# Minibinder mutations at the surface of a bacterial pyrophosphokinase

The target is bacterial 2-amino-4-hydroxy-6-hydroxymethyldihydropteridine pyrophosphokinase.

Target sequence: MSDAPHTVYLSLGSNLGDREALLDHALDLLRGNAGTIAAVSGTYETEPWPPGADQPMFLNLAAELVTQFSPEELMTRILQVEQVLGRVREKKWAPRTIDIDILFFDDRVIHSDTLHIPHPHIAERAFVLEPLYEIAPDFTHPEAGETVSEMLRKYREQPNRTS

Starting minibinder: QSEEERERREIRKRIEILLEMLPIILQRLAEAAEEARRRARRGGGSREERERERRQNRRKYNLLLAIKEEIEKLIRELERELQ

Predicted starting complex, target first:
């Protein structure tokens, strides 16, 4: 283990059951199991994918986690939290109770069979960028070289937004 | 073989992580019960507001209990896989 802790940014989402309570409990389990939660955004409500699906709206938030675990050990712990909270809902394309994604792990770039860090869709998702901007507007994407603020601005300027 | 040993080691690690989660949930259950007692002693608000708050606290407690039960269930399932 390194002496220095790692700064990690997470995206959390829930669309089933008591969404706010489930996000709260996910944070509690991470807090006692994966590290210290240094910041949490407000919640953002978004439509389910695919459009027209008969599913509840998602609540999403971003969190800053400080951890001593490696990316692989952290992912293992995150998957256990997801499994516990989503246990009763395993259907193909069914609504998920909770999703927890690693967005950034320090400035590391990892592209393996099981891990993609930074998360590949950050720049394309308002439900990721908006909560992340709230807690880490100046954080720089290590591959794109852009801050979260710059990525959100570019997202909002795309022609397929609002039009 | 060595792959089977790796799989068993992973299962034991998952059980260990789940066992670490139980104290967290137990603490949150205890906190929810204590907060409900504290609010009952304070009183305040209308009858409708107090009843709504009691229902909400009960739902919160029941969700935590369900989470605890799912953790316990997963541990038992994983322990059976080690047999």
């Amino acid at each position: 283990m390194s002496d220095a802790p790692h700064t990690v940014y997470l995206s959390l989402g829930s669309n089933l059951g008591d969404r706010e309570a489930l996000l709260d409990h996910a944070l509690d389990l991470l807090r006692g199991n994966a590290g210290t939660i240094a910041a949490v955004s407000g919640t953002y409500e978004t439509e389910p994918w695919p459009p027209g699906a008969d599913q509840p709206m998602f609540l999403n938030l971003a969190a800053e986690l400080v951890t001593q675990f490696s990316p692989e050990e952290l992912m293992t712990r995150i998957l256990q939290v997801e499994q516990v909270l989503g246990r009763v809902r395993e259907k193909k394309w069914a609504p998920r109770t909770i999703d927890i994604d690693i967005l950034f792990f320090d400035d590391r770039v990892i592209h393996s069979d099981t891990l993609h860090i930074p998360h590949p869709h950050i720049a394309e998702r308002a439900f990721v960028l908006e909560p992340l901007y709230e807690i880490a507007p100046d954080f720089t994407h290590p591959e794109a070289g852009e801050t979260v603020s710059e990525m959100l601005r570019k997202y909002r300027e795309q022609p397929n937004r609002t039009s | 073989q060595s792959e089977e040993e790796r799989e068993r080691r992973e299962i034991r690690k998952r059980i260990e992580i789940l066992l670490e989660m139980l104290p967290i949930i137990l603490q949150r259950l205890a906190e929810a019960a204590e907060e409900a007692r504290r609010r009952a002693r304070r009183g305040g608000g209308s009858r409708e507001e107090r009843e709504r708050e009691r229902r909400q606290n009960r739902r919160k407690y029941n969700l935590l209990l369900a989470i605890k039960e799912e953790i316990e269930k997963l541990i038992r399932e994983l322990e059976r896989e080690l047999q």

All structures and binding changes here come from a model's prediction of each variant's interface, not from measurement.

## The centre of helix 1 and the flank of helix 2

R14->N + M21->Q is predicted to bind far worse than the starting design, which remains the parent. On binder helix 1, R14 lies against target Q80 and hydrogen bonds to Q83, while M21 nestles among target L29, N33, Q80 and V81. The variant cannot be placed reliably. Burying an amide beside leucine and valine is a plausible cost, though shortening residue 14 could also matter.

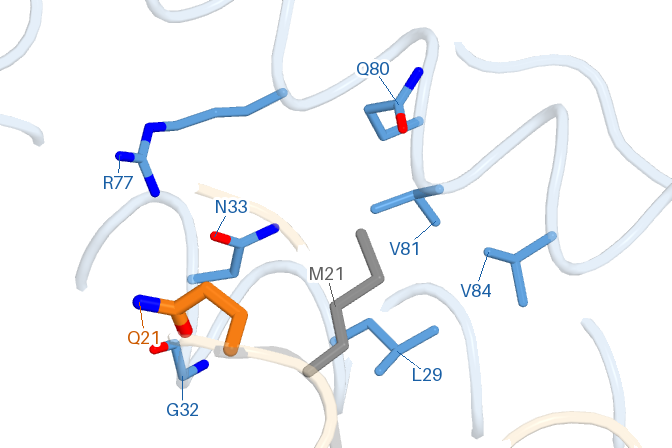
M21->Q overlaid on the parent's pose near target L29, N33, Q80 and V81, with the old side chain gray, the new one orange and target residues blue. Only one of the repeated predictions is pictured each time, with dashes for its possible hydrogen bonds; the discussion ignores those that don't recur across predictions.

L18->I + E70->S is expected to reduce affinity sharply. Binder L18 only grazes target Q80 and V84, whereas E70, on helix 2, forms a salt bridge with target R87. Serine cannot supply that charge, and a β-branched isoleucine might disturb helix packing, but without a dependable model of the complex the cause stays open.

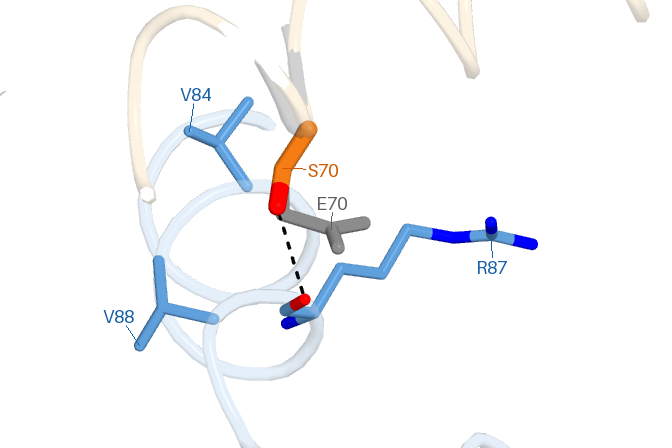
E70->S beside target V84, R87 and V88.

## The salt bridge to target D28

With R28->K + K60->S, the modelled interface improves, and this design becomes the parent. Binder K28 keeps the packing and salt bridge that arginine makes with target D28, and position 60 on helix 2 has no lasting target contact before or after. The contacts do not explain the gain, and neither mutation can be credited alone.

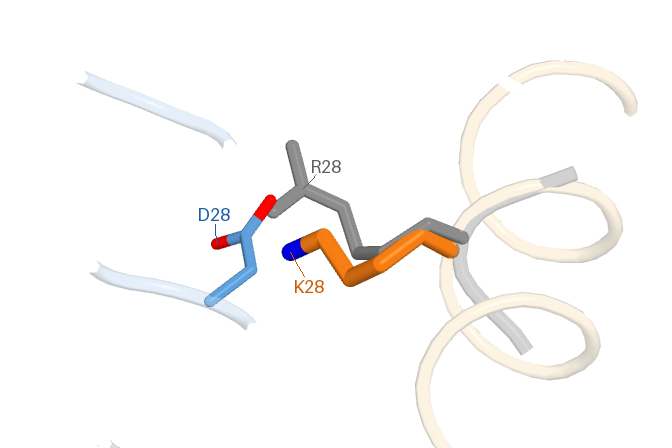
R28->K next to target D28.

## Helix 2 and the nonpolar patch between the target helices

E7->R + E16->R + I67->M is predicted to impair binding. Binder position 7 stays clear of the target, but the new R16 brings a positive charge close to target R77. On helix 2, M67 retains isoleucine's contacts with target H25, L85 and V88 and adds L29. Charge repulsion or the cost of ordering a flexible methionine could outweigh that extra reach.

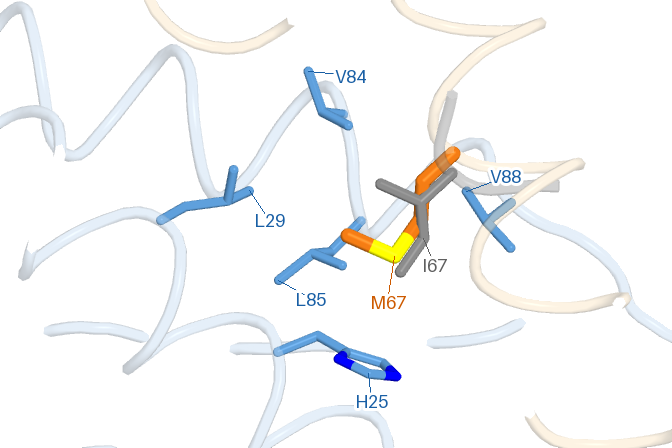
I67->M among target H25, L29, V84, L85 and V88.

The modelled interface for I67->M + L74->M deteriorates. Binder M67 trades target V88 for L29 and V84, and M74 adds V84 to its contacts with Q83 and R87. Elsewhere, binder K73 ends up near the like charge of target R87, and binder R14 loses its hydrogen bond to Q83. Both designs containing M67 do worse, which casts suspicion on it, but both also introduce a repulsive pair.

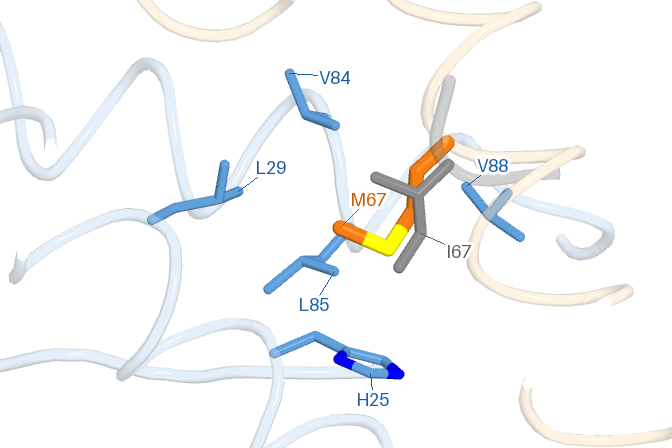
I67->M with target H25, L29, V84 and L85 around it.

L18->R + M21->Q + I71->L is predicted to destabilize the complex severely. No trustworthy binding mode emerges. In the parent, binder L18 and I71 lie by target V84, and M21 occupies the site around target L29 and V81. Adding a charge and an amide probably spoils this nonpolar face, consistent with the earlier design containing Q21.

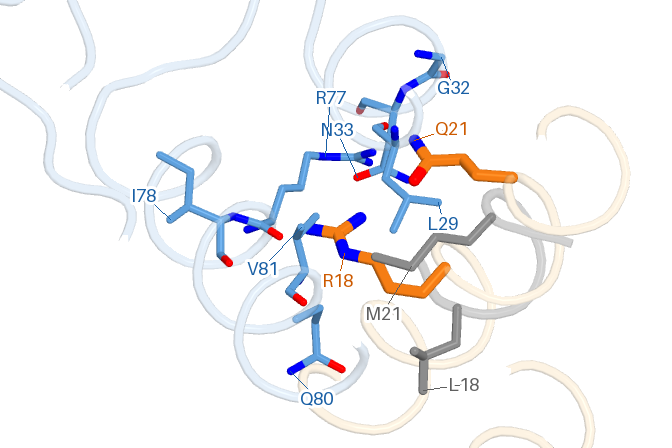
M21->Q and L18->R superimposed on the parent's pose, near target L29, N33, R77, Q80 and V81.

E53->A + I71->A leaves predicted binding about the same, so the parent stays. Binder position 53 makes no consistent target contact, and A71 still touches target V84, while binder R14 gains a hydrogen bond to Q80. The bulk of isoleucine seems dispensable at 71.

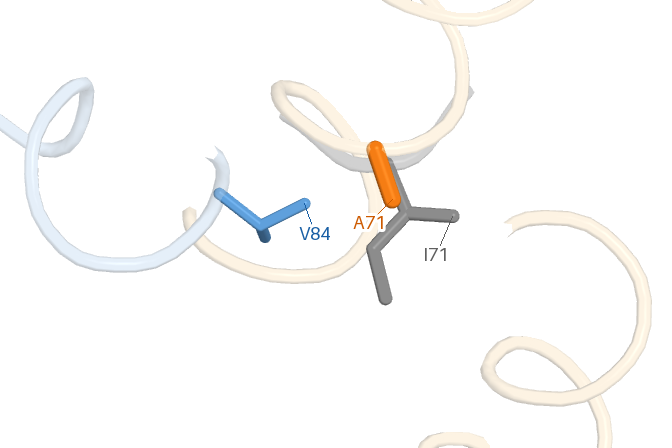
I71->A against target V84.

For A66->L + L74->I, expected affinity hardly moves, and neither mutation is kept. Binder L66 rests on target V88, which alanine only brushes, and I74 adds target V84 to Q83 and R87. Binder K73 again approaches target R87, possibly cancelling any benefit from the added packing.

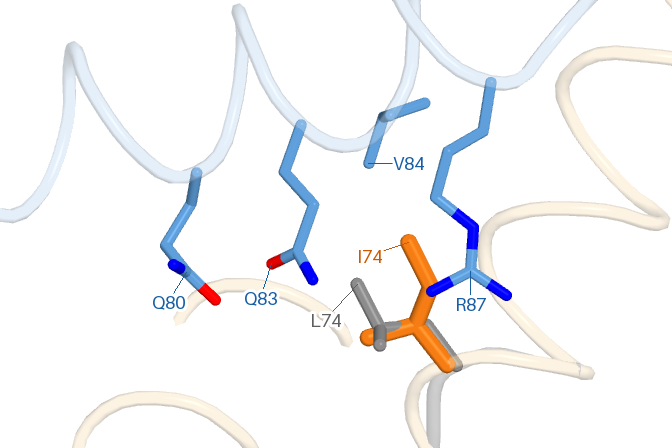
L74->I beside target Q80, Q83, V84 and R87.

## Around target Q80, V81 and R87

K13->L + R14->Q + E70->R is predicted to bind about as well as the parent, which is retained. Binder L13 gives up both a salt bridge to target E73 and an unfavorable approach to R77, and Q14 hydrogen bonds to target Q80 instead of Q83. R70 reaches target V84 but faces R87 with a like charge, and binder E77 also loses its bridge to R87. Those salt bridges therefore look replaceable.

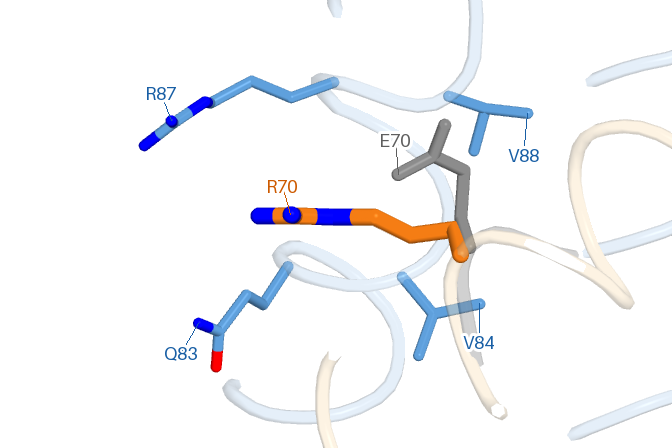
E70->R near target Q83, V84, R87 and V88.

M21->L + I67->L + E70->R leaves the modelled interface about as good as before and is not carried forward. Binder L21 holds target L29, N33 and V81 but lets go of Q80, and L67 loses target V88. R70 lies on target V84 and hydrogen bonds to the backbone of Q83, while the bridges to R87 disappear. Leucine appears acceptable at 21, presumably because it keeps the site nonpolar.

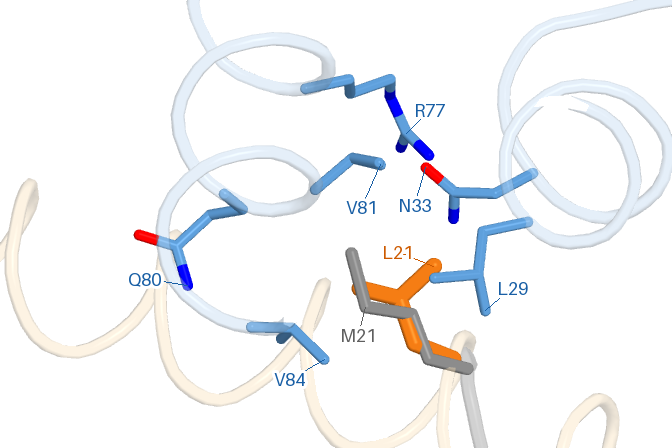
M21->L among target L29, N33, Q80 and V81.

R14->K + M21->N + E70->M is expected to reduce affinity greatly. The binder's placement is too uncertain to read new contacts. Asparagine is short and polar, so it probably covers target L29 and V81 poorly, although altering the binder's contacts with target Q83 and R87 may contribute.

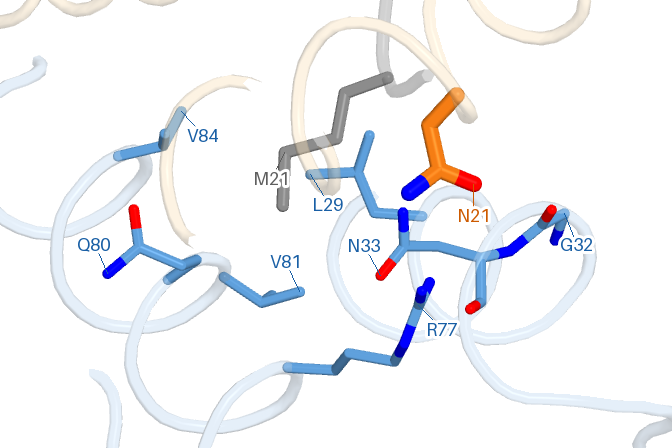
M21->N laid over the parent's pose, with target L29, N33, Q80 and V81.

R14->I + M21->L + E70->R is predicted to improve binding and becomes the new parent. Binder I14 leans on target Q80 without arginine's hydrogen bond, and L21 keeps all of methionine's partners while adding target V84. Binder R70 and I67 also meet V84, and the salt bridges to target R87 are lost. Closer packing around V84 may be the reason for the gain. Since M21->L + E70->R gives no gain alongside I67->L, either I14 helps or keeping I67 does, or both.

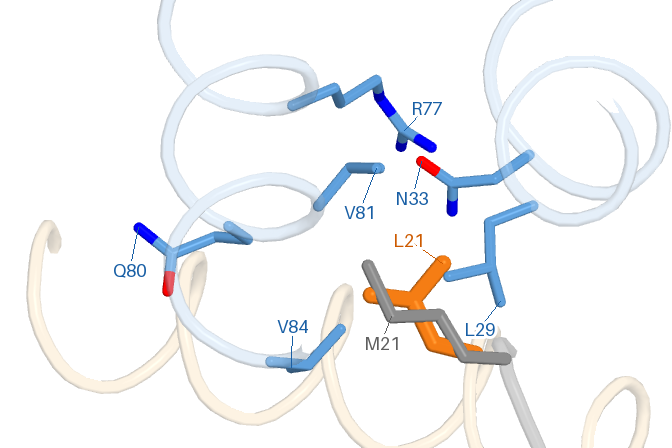
M21->L facing target L29, N33, Q80, V81 and V84.

## The patch at target L22 and H25

With I17->V + L63->W, the modelled interface deteriorates badly. Binder V17 still contacts target R77 and Q80, and W63 keeps target L22 and H25 while extending to W93 and R96. However, binder E20 loses its hydrogen bond to target N33, and binder L21 loses V81. The bulky indole, the smaller valine or both may shift helix 1 out of its best fit.

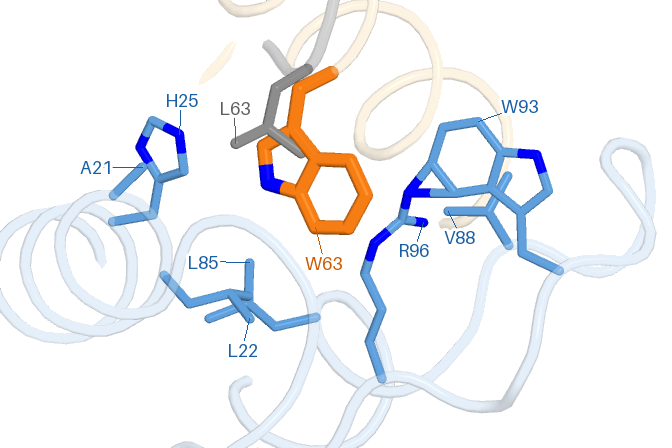
L63->W near target L22, H25, W93 and R96.

L18->V + I25->A + L63->E is predicted to bind much worse. No convincing arrangement of the complex is found. In the parent, binder I25 covers target L29, and L63 covers L22 and H25. Trimming two nonpolar side chains and placing a carboxylate beside target L22 likely removes too much hydrophobic surface.

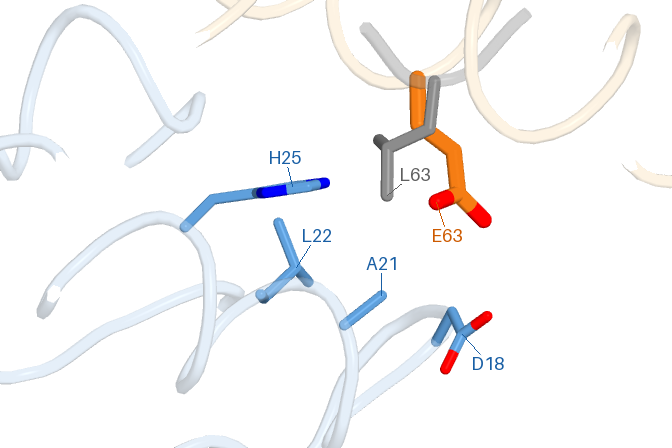
L63->E overlaid on the parent's pose beside target D18, A21, L22 and H25.

## The rim and the core

K13->L + A66->E has little effect on expected affinity, so the parent stands. Neither binder position engages the target steadily in the parent. L13 only skims target T76, E66 finds no partner, and a new hydrogen bond from binder R70 to the backbone of target V84 brings no evident benefit.

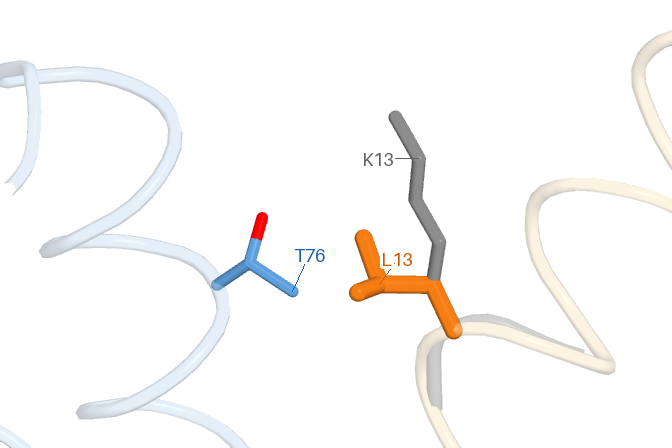
K13->L next to target T76.

L21->R + L64->V + R70->E is predicted to destabilize the complex drastically. The model settles on no reliable pose. Arginine at binder position 21 would push a charge among target L29, V81 and V84, the likeliest problem, while valine at 64 may weaken packing on target H25. Glutamate at 70 is less suspect, since earlier parents carry it.

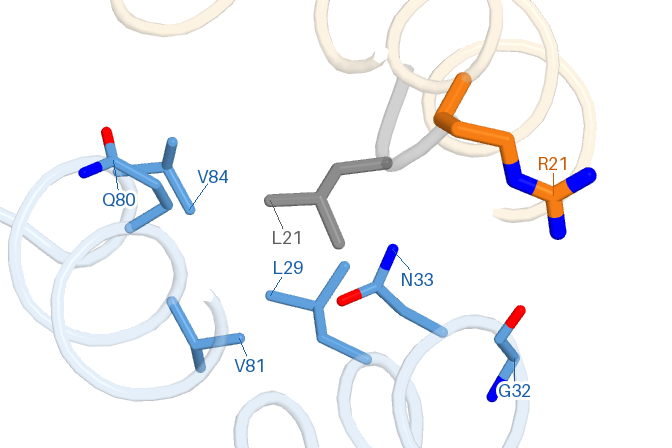
L21->R placed on the parent's pose among target L29, N33, V81 and V84.

K13->L + Q56->K leaves predicted binding essentially unchanged and is not adopted. Binder L13 again just brushes target T76, and K56 loses glutamine's faint contact with target D18. Both positions seem too peripheral to matter much.

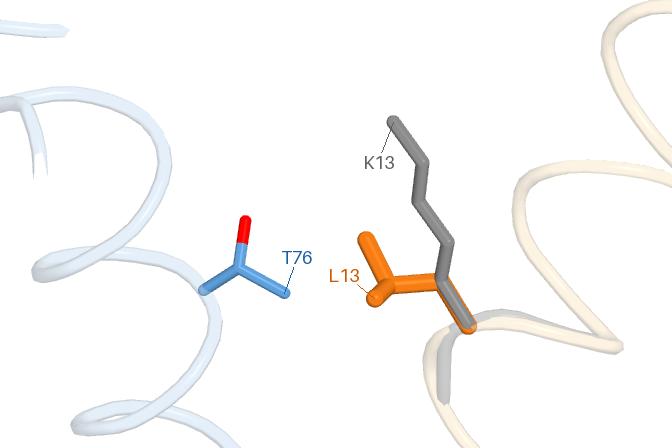
K13->L with target T76 alongside.

## The whole interface

The best design overall carries R14->I + M21->L + R28->K + K60->S + E70->R. It is predicted to bind better than the start, with a confidently modelled interface.

Final sequence: QSEEERERREIRKIIEILLELLPIILQKLAEAAEEARRRARRGGGSREERERERRQNRRSYNLLLAIKERIEKLIRELERELQ

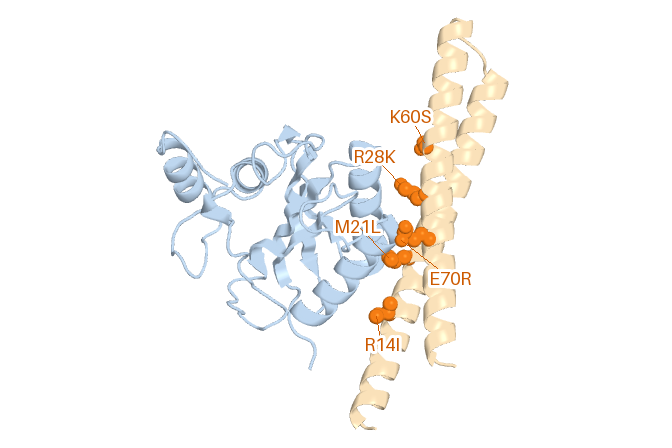
The final complex, with the target pale blue, the binder pale orange and side chains that differ from the start as orange spheres.

The predictions favor a continuous nonpolar face across both binder helices. At its centre, position 21 suits leucine or methionine against target L29 and V81. On helix 1, isoleucines at 14 and 17 cover target Q80, and those at 24 and 25 cover L29. On helix 2, L63 and L64 cover the target's L22 and H25 patch, I67 spans H25, V84 and L85, and R70 and I71 meet V84, although alanine is tolerated at 71.

At the edges, the favored design pairs binder E20 with target R77 and N33, and a positive residue at 28 with target D28. Salt bridges to target E73 and R87 appear optional.

The predictions argue most consistently against polar or charged residues at binder position 21. Designs with tryptophan or glutamate at 63, methionine at 67, arginine at 16 or a replacement for L18 also fare worse, though each of those mutations is seen only in combination with others.